A histidine on a helix near the end of the target chain was the landmark of this binding site, a polar ring flanked by hydrophobic side chains. The target was an ASCH domain-containing protein from Bacillota, possibly one domain of a larger protein, and the binder was a 64-residue minibinder. All structures here were predicted, and every effect on binding was a computed judgment of the modelled interface, never a measurement.

Target sequence: MEFFFVFQNRTFDREQQGGYLWAPDGCRAHWQKMRSVTCGDIIFHSYQRKIVAISIAKTDCYTARRPTELAIEQLWDDQGLRVDCDYYLLPSTLDTHGIMSDLLKLQPKKYAPFNKSGKGNRGYLFDCSASMASFLLNALIQSDSNREVIQHFQKILLNL

Starting binder: MMTPKERAEEILRSTREFAAKVRRRMAKEDPNSPSVRRKRSDLHFLSLLAEFAARRVRREERKQ

Computed backbone of the complex, before any changes:
Amino acid sequence: MEFFFVFQNRTFDREQQGGYLWAPDGCRAHWQKMRSVTCGDIIFHSYQRKIVAISIAKTDCYTARRPTELAIEQLWDDQGLRVDCDYYLLPSTLDTHGIMSDLLKLQPKKYAPFNKSGKGNRGYLFDCSASMASFLLNALIQSDSNREVIQHFQKILLNL
Amino acid sequence: MMTPKERAEEILRSTREFAAKVRRRMAKEDPNSPSVRRKRSDLHFLSLLAEFAARRVRREERKQ
Repeated sequence: MEFFFVFQNRTFDREQQGGYLWAPDGCRAHWQKMRSVTCGDIIFHSYQRKIVAISIAKTDCYTARRPTELAIEQLWDDQGLRVDCDYYLLPSTLDTHGIMSDLLKLQPKKYAPFNKSGKGNRGYLFDCSASMASFLLNALIQSDSNREVIQHFQKILLNL
Repeated sequence: MMTPKERAEEILRSTREFAAKVRRRMAKEDPNSPSVRRKRSDLHFLSLLAEFAARRVRREERKQ
């Protein structure tokens, strides 16, 4: 079981409603990160500088055409990489800007979501270290509305 | 101390109990409200966590 971090600033509503992640099958390393996702992996979802959802992968990564709801005008190749996911919309979102100093310390050294100035790296899916994931979950339970469900999730991750 | 199997069984039981609590809360609300939509999302997440726990129980049984 691995952790990932995704930026969905243009696509969150459509991908969340459809229950998936999708990226074009390109040569850039951040597109290829989709190939690392397997069933049961955990994804943290960023939308407009907030963590808005957690999802659990229902499938391994597989090749699929661009979903019609994600169509863009200048597509000449609509093959891509897809993971089906169960999205959990967080009752209370978490501002990433206010915790950026901790995220920069805890994020992985390679394939990390943020650059040294705290801006999102160009791309879609990134690695999330176990320590970064633990930090995010502990930050989320500081909100009463998240606490009960997220604490239960933490217990499962630890395998009590 | 609980065994790994007993821990997974307790997680499964408590997850199902939590899901039942959420369902009872939903039954008292307008089914079209944003609150009920959120609780459906909670239930979907809890069902996935229950599946994870159930798979762990079966894995531990195979070790015996």

On the binder's first helix, Thr15 hydrogen-bonded to that histidine, His152, and Phe18 lay against it. Arg25 formed a salt bridge with the target's Glu148, and Arg7 hydrogen-bonded to the backbone of its Asn159. On the second helix, Phe45 and Leu49 covered a hydrophobic patch around the target's Phe153, while Asp42 hydrogen-bonded to its Tyr88. Each candidate was built from, and compared with, the best design so far, called the parent sequence.

The first candidate changed arginine 7 to phenylalanine, leucine 48 to phenylalanine and leucine 49 to alanine, and its predicted affinity was far lower. It could not be placed reliably on the target. Phenylalanine could not supply Arg7's hydrogen bond, and alanine offered much less surface to the target's Phe153 and Ile156, so either loss may have mattered.

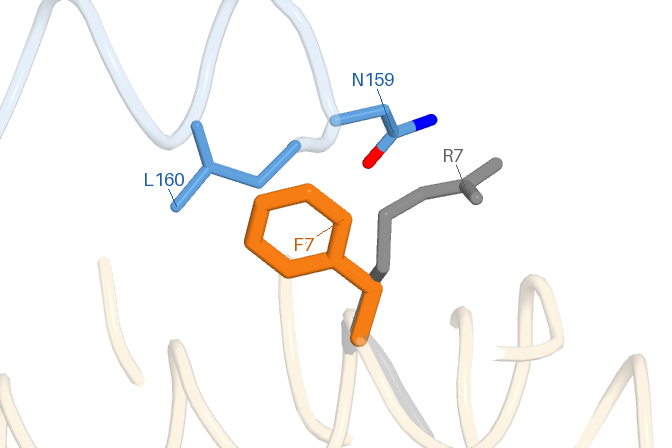
Arginine 7 to phenylalanine, overlaid on the parent's pose near the target's Asn159 and Leu160, with the old side chain gray, the new one orange and target residues blue. The close-ups each come from a single predicted structure, whose polar contacts are dashed; the description keeps to bonds found in a majority of the models.

Changing isoleucine 11 to glutamine, leucine 46 to phenylalanine and leucine 49 to phenylalanine made the binder a worse one in the prediction. Gln11 hydrogen-bonded to the target's Ile156 backbone but gave up Asn159 and Leu160. Both new rings found hydrophobic partners, yet the pose shifted: the binder's Phe45 left Val149, and its Arg13 approached the target's like-charged Lys155. The added bulk may have displaced the helices.

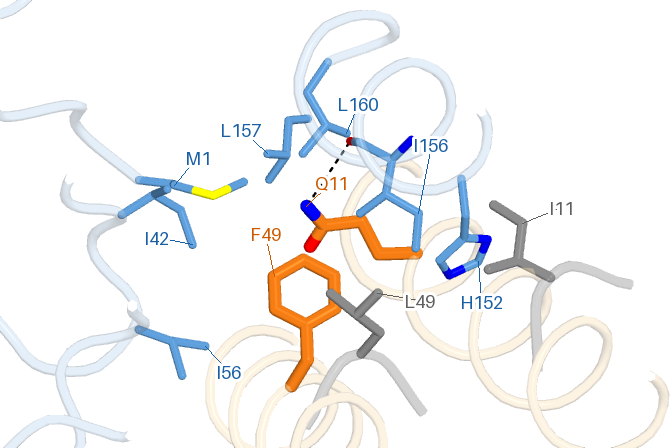
Leucine 49 to phenylalanine and isoleucine 11 to glutamine, with target residues including Ile56, Ile156 and Leu157.

Grafting isoleucine 11 to leucine, phenylalanine 18 to tryptophan and arginine 56 to serine onto the parent sequence greatly loosened its modelled grip. No dependable pose emerged. Phe18 had fitted against the target's Glu148, Val149 and His152, where tryptophan may have been too large, though that change was not tested alone.

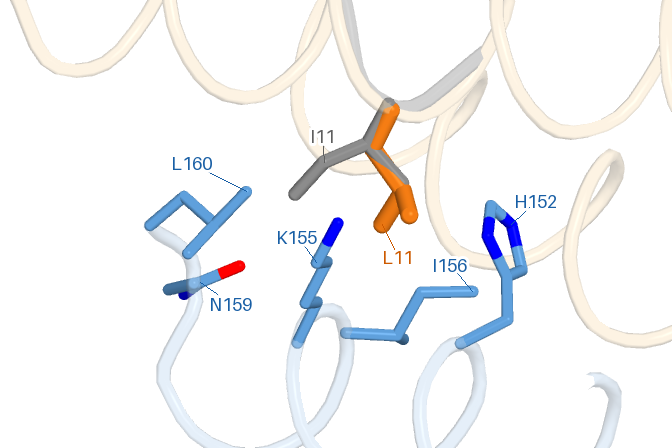
Isoleucine 11 to leucine, overlaid on the parent's pose near the target's Ile156, Asn159 and Leu160.

In the next candidate, isoleucine 11 to histidine, phenylalanine 52 to tyrosine and valine 57 to isoleucine boosted predicted binding. His11 kept the target's Ile156 and Asn159 but released Leu160, which the binder's Arg56 now contacted and Tyr52 grazed. Ile57 had no lasting partner. No single change could take the credit, and all three entered the parent sequence.

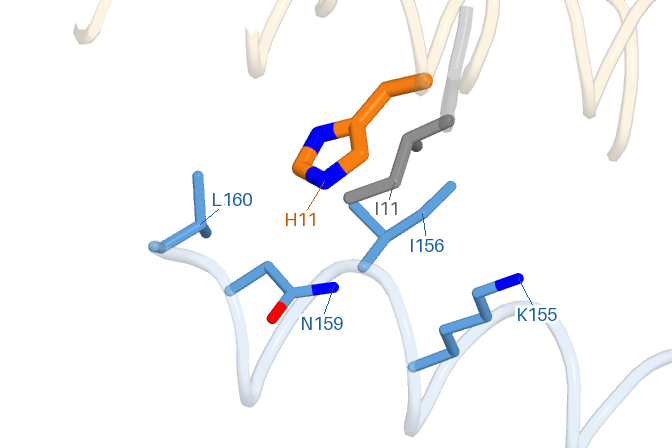
Isoleucine 11 to histidine, beside the target's Lys155, Ile156, Asn159 and Leu160.

With arginine 56 to tyrosine alone, computed binding went sharply down. Arg56 had rested against Leu160, the target's terminal residue, and the variant had no trustworthy pose. In this background, a rigid ring perhaps could not settle where the flexible arginine had.

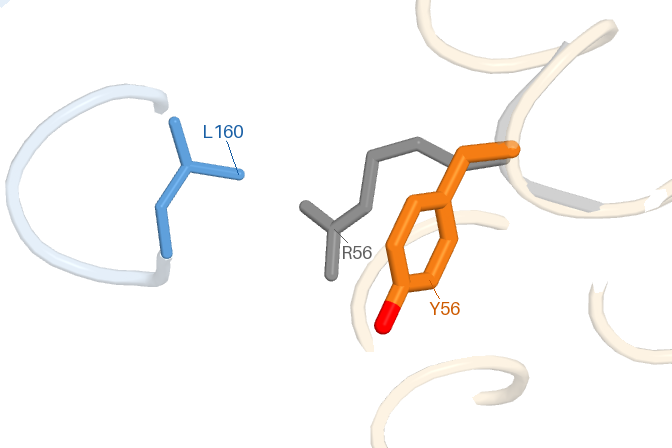
Arginine 56 to tyrosine, overlaid on the parent's pose beside the target's Leu160.

For serine 14 to threonine, leucine 49 to tyrosine and arginine 56 to asparagine, predicted affinity was far below that of the parent sequence. Thr14 only skimmed the target. Tyr49 added the target's Met1 and Ile56 to its contacts, and Asn56 traded Leu160 for a hydrogen bond to the Cys39 backbone. However, the binder's Arg7 and His11 both lost their hold on Asn159, suggesting that the second helix gained contacts at the expense of the first.

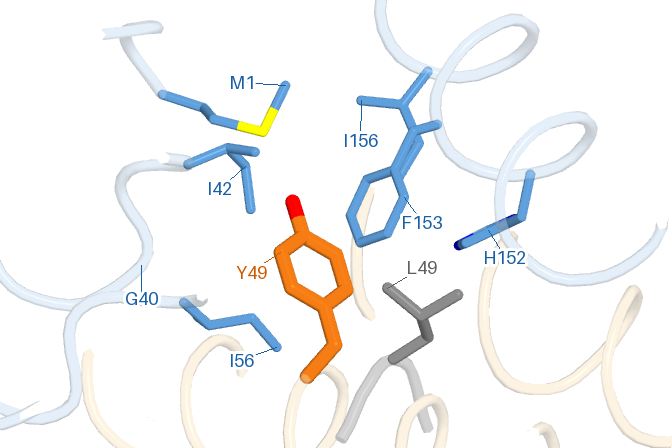
Leucine 49 to tyrosine, among target residues including Met1, Ile56, Phe153 and Ile156.

Arginine 7 to phenylalanine, phenylalanine 45 to methionine and leucine 49 to threonine were expected to make the design bind far worse. Its position on the target became uncertain. Besides removing Arg7's hydrogen bond, these changes took away the ring that met the target's Tyr88, Val149 and Phe153 and put a short polar side chain on the hydrophobic patch.

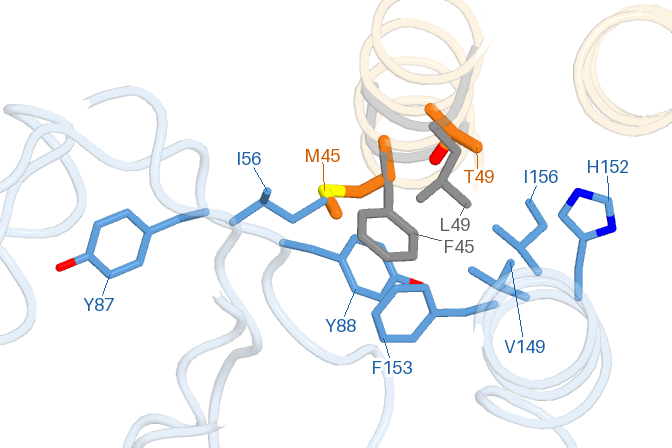
Phenylalanine 45 to methionine and leucine 49 to threonine, overlaid on the parent's pose near the target's Tyr88, Val149, Phe153 and Ile156.

Introducing arginine 38 to glutamine improved the modelled grip. Both side chains lay against the target's Pro91, and elsewhere the binder's Arg56 lost Leu160, so the contacts did not explain the gain. A shorter, neutral side chain may simply have suited the uncharged proline. Gln38 joined the parent sequence.

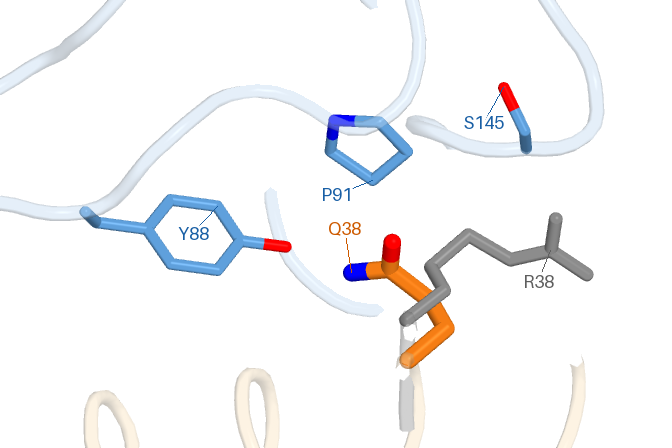
Arginine 38 to glutamine, near the target's Tyr88, Pro91 and Ser145.

Together, lysine 21 to arginine and serine 41 to lysine did not appreciably alter predicted binding. Position 21 had no stable contact either way, and Lys41 merely brushed the target's Tyr88 and Leu89, much as serine had brushed Tyr88. The parent sequence was retained.

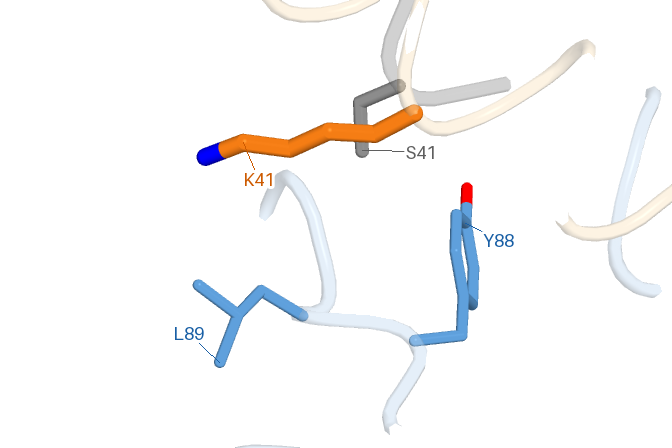
Serine 41 to lysine, beside the target's Tyr88 and Leu89.

After leucine 43 to isoleucine, computed binding stayed about where it was. Neither isomer engaged the target, which probably explained the indifference, and the change was not kept.

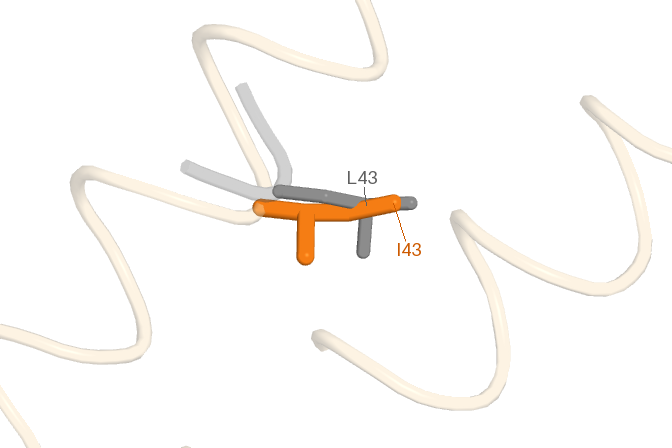
Leucine 43 to isoleucine, with no target residue near enough to draw.

The candidate carrying leucine 46 to tyrosine and arginine 56 to leucine had a much lower predicted affinity. It found no convincing placement. Leu46 had only grazed the target's His152, and a tyrosine may have crowded it. Arg56 had no persistent contact in this parent, so lost contacts explained little.

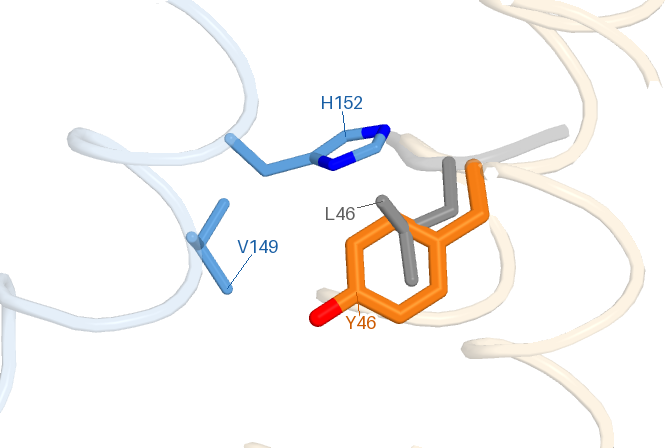
Leucine 46 to tyrosine, overlaid on the parent's pose near the target's Val149 and His152.

Arginine 25 to glutamate, serine 41 to lysine and aspartate 42 to serine made the binder far worse in the prediction. The pose was unresolved. Glu25 would have set a negative charge against the target's Glu148, its former salt-bridge partner, and serine may have been too short to reach Tyr88. Lys41, tolerated earlier, was the least likely cause.

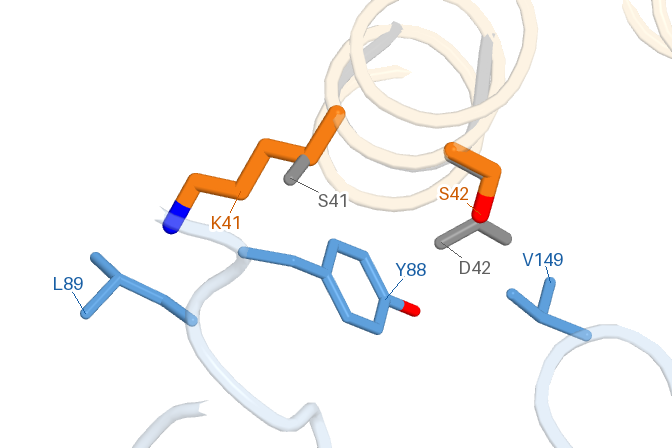
Aspartate 42 to serine and serine 41 to lysine, overlaid on the parent's pose near the target's Tyr88, Leu89 and Val149.

Grafting histidine 11 to isoleucine, lysine 21 to arginine and aspartate 30 to glutamate onto the parent sequence tightened its modelled grip. The restored Ile11 regained the target's Leu160, while Arg21 and the loop residue Glu30 stayed clear of the interface. The binder's Tyr52 and Arg56 also formed hydrogen bonds to the backbones of Gly40 and Leu160, respectively. Better seating around the target's terminus was a plausible reason, and all three changes were carried forward.

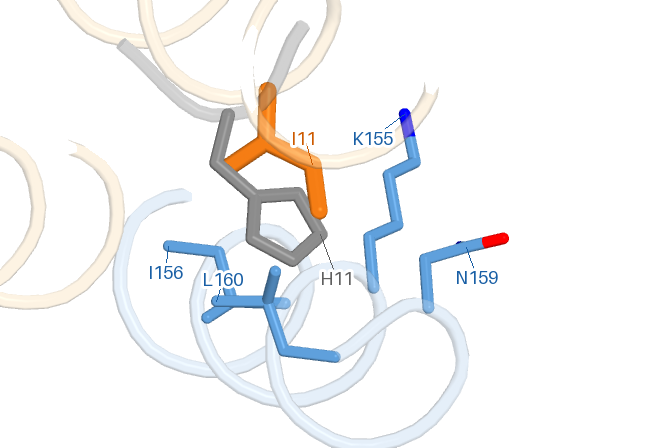
Histidine 11 to isoleucine, beside the target's Ile156, Asn159 and Leu160.

In this binder, aspartate 42 to glutamate, leucine 49 to glutamine and alanine 53 to histidine severely reduced predicted binding. No reliable complex was obtained. Glutamate lengthened the side chain bonded to the target's Tyr88, glutamine brought an amide to Phe153 and Ile156, and histidine added bulk beside Leu160. Any of these could have spoiled the fit.

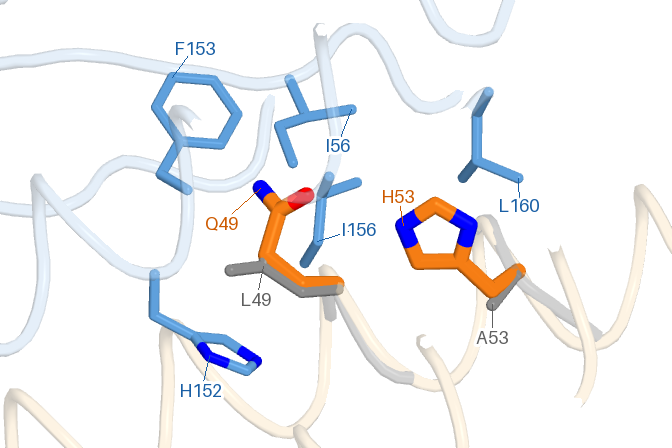
Leucine 49 to glutamine and alanine 53 to histidine, overlaid on the parent's pose near the target's Phe153, Ile156 and Leu160.

With threonine 15 to valine, glutamine 38 to alanine and leucine 48 to methionine, computed binding fell steeply. The binder had no well-defined pose. Valine resembled threonine in shape but lacked the hydroxyl that bonded to the target's His152. The contacts with Pro91 and Asp86 were also put at risk, so the cause remained open.

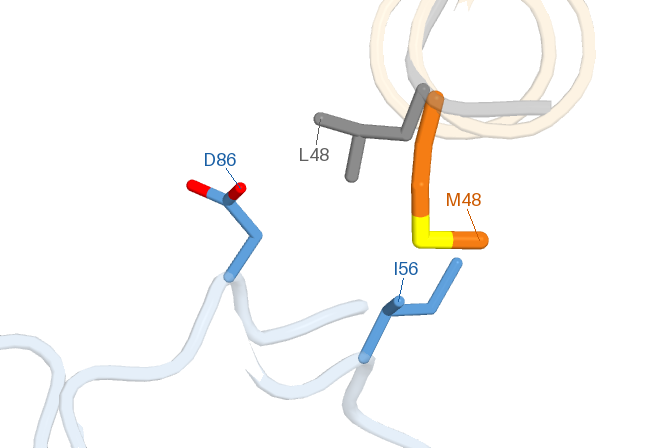
Leucine 48 to methionine, overlaid on the parent's pose near the target's Ile56 and Asp86.

For serine 14 to aspartate, phenylalanine 45 to lysine and leucine 48 to glutamine, predicted affinity was far lower. The model could not settle on a pose. Lys45 replaced the ring on the target's Tyr88, Val149 and Phe153 with a charge that would be costly to bury, which seemed the likeliest of the three causes.

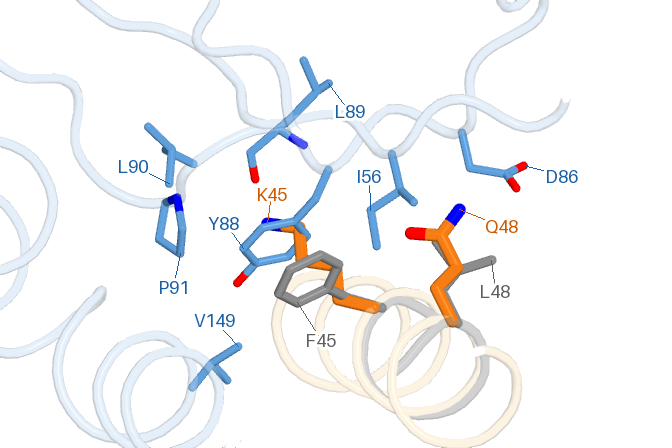
Phenylalanine 45 to lysine and leucine 48 to glutamine, overlaid on the parent's pose near the target's Asp86, Tyr88 and Val149.

Isoleucine 11 to alanine with arginine 56 to tyrosine was expected to make the design bind better. Ala11 touched only the target's Ile156, Tyr56 lay against Leu160 without arginine's hydrogen bond, and the binder's Leu49 lost Ile156. The thinner contacts did not explain the gain. Tyr56 had fared very badly alongside His11, so the small alanine may have made room around Leu160, although positions 21, 30 and 38 also differed by now. Both changes were kept.

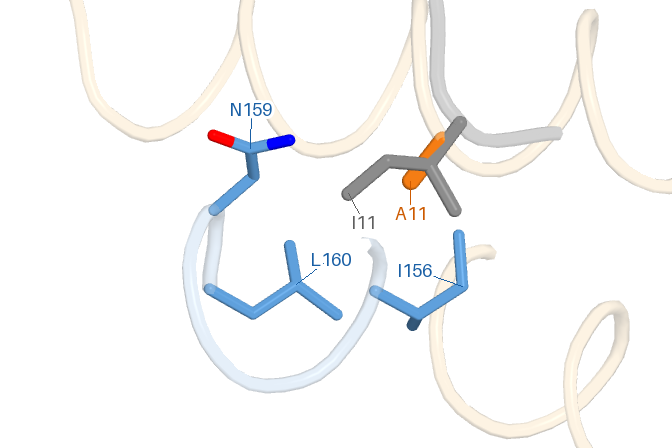
Isoleucine 11 to alanine, beside the target's Ile156, Asn159 and Leu160.

That candidate was the best overall, with a confidently modelled interface and far better predicted binding than the starting design. It differed from the start by Ala11, Arg21, Glu30, Gln38, Tyr52, Tyr56 and Ile57.

Final binder: MMTPKERAEEALRSTREFAARVRRRMAKEEPNSPSVRQKRSDLHFLSLLAEYAARYIRREERKQ

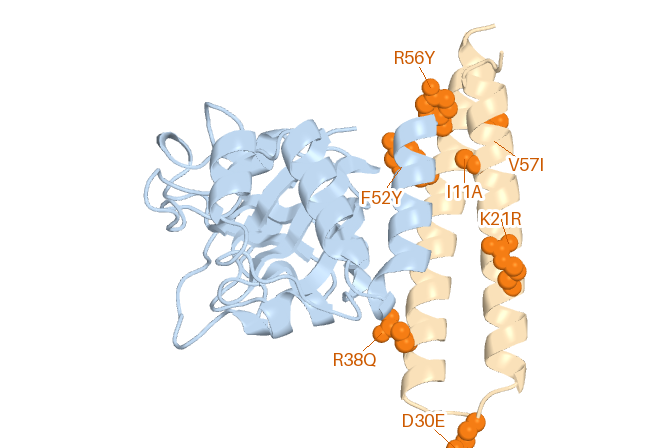
The final complex, with the target pale blue, the binder pale orange and the side chains that differ from the start as orange spheres.

The predictions favored a hydrophobic core on the binder, with Phe18 against the target's Val149 and His152, Phe45 against Tyr88, Val149 and Phe153, and Leu49 against Phe153, while Leu48 rested beside Asp86. Around it they favored matched polar partners: Arg7 for the Asn159 backbone, Thr15 for His152, Arg25 for Glu148 and Asp42 for Tyr88. Every candidate that altered one of these binder residues fared worse, though always with other changes present.

The predicted gains came at the edges, with neutral glutamine at binder position 38 beside the target's Pro91, and tyrosines at 52 and 56 near Leu160 in combination with a small residue at 11. The predictions argued against polar or charged side chains on the hydrophobic patch, an acid facing Glu148, and larger rings at binder positions 18, 46 and 49, even where such rings made new contacts.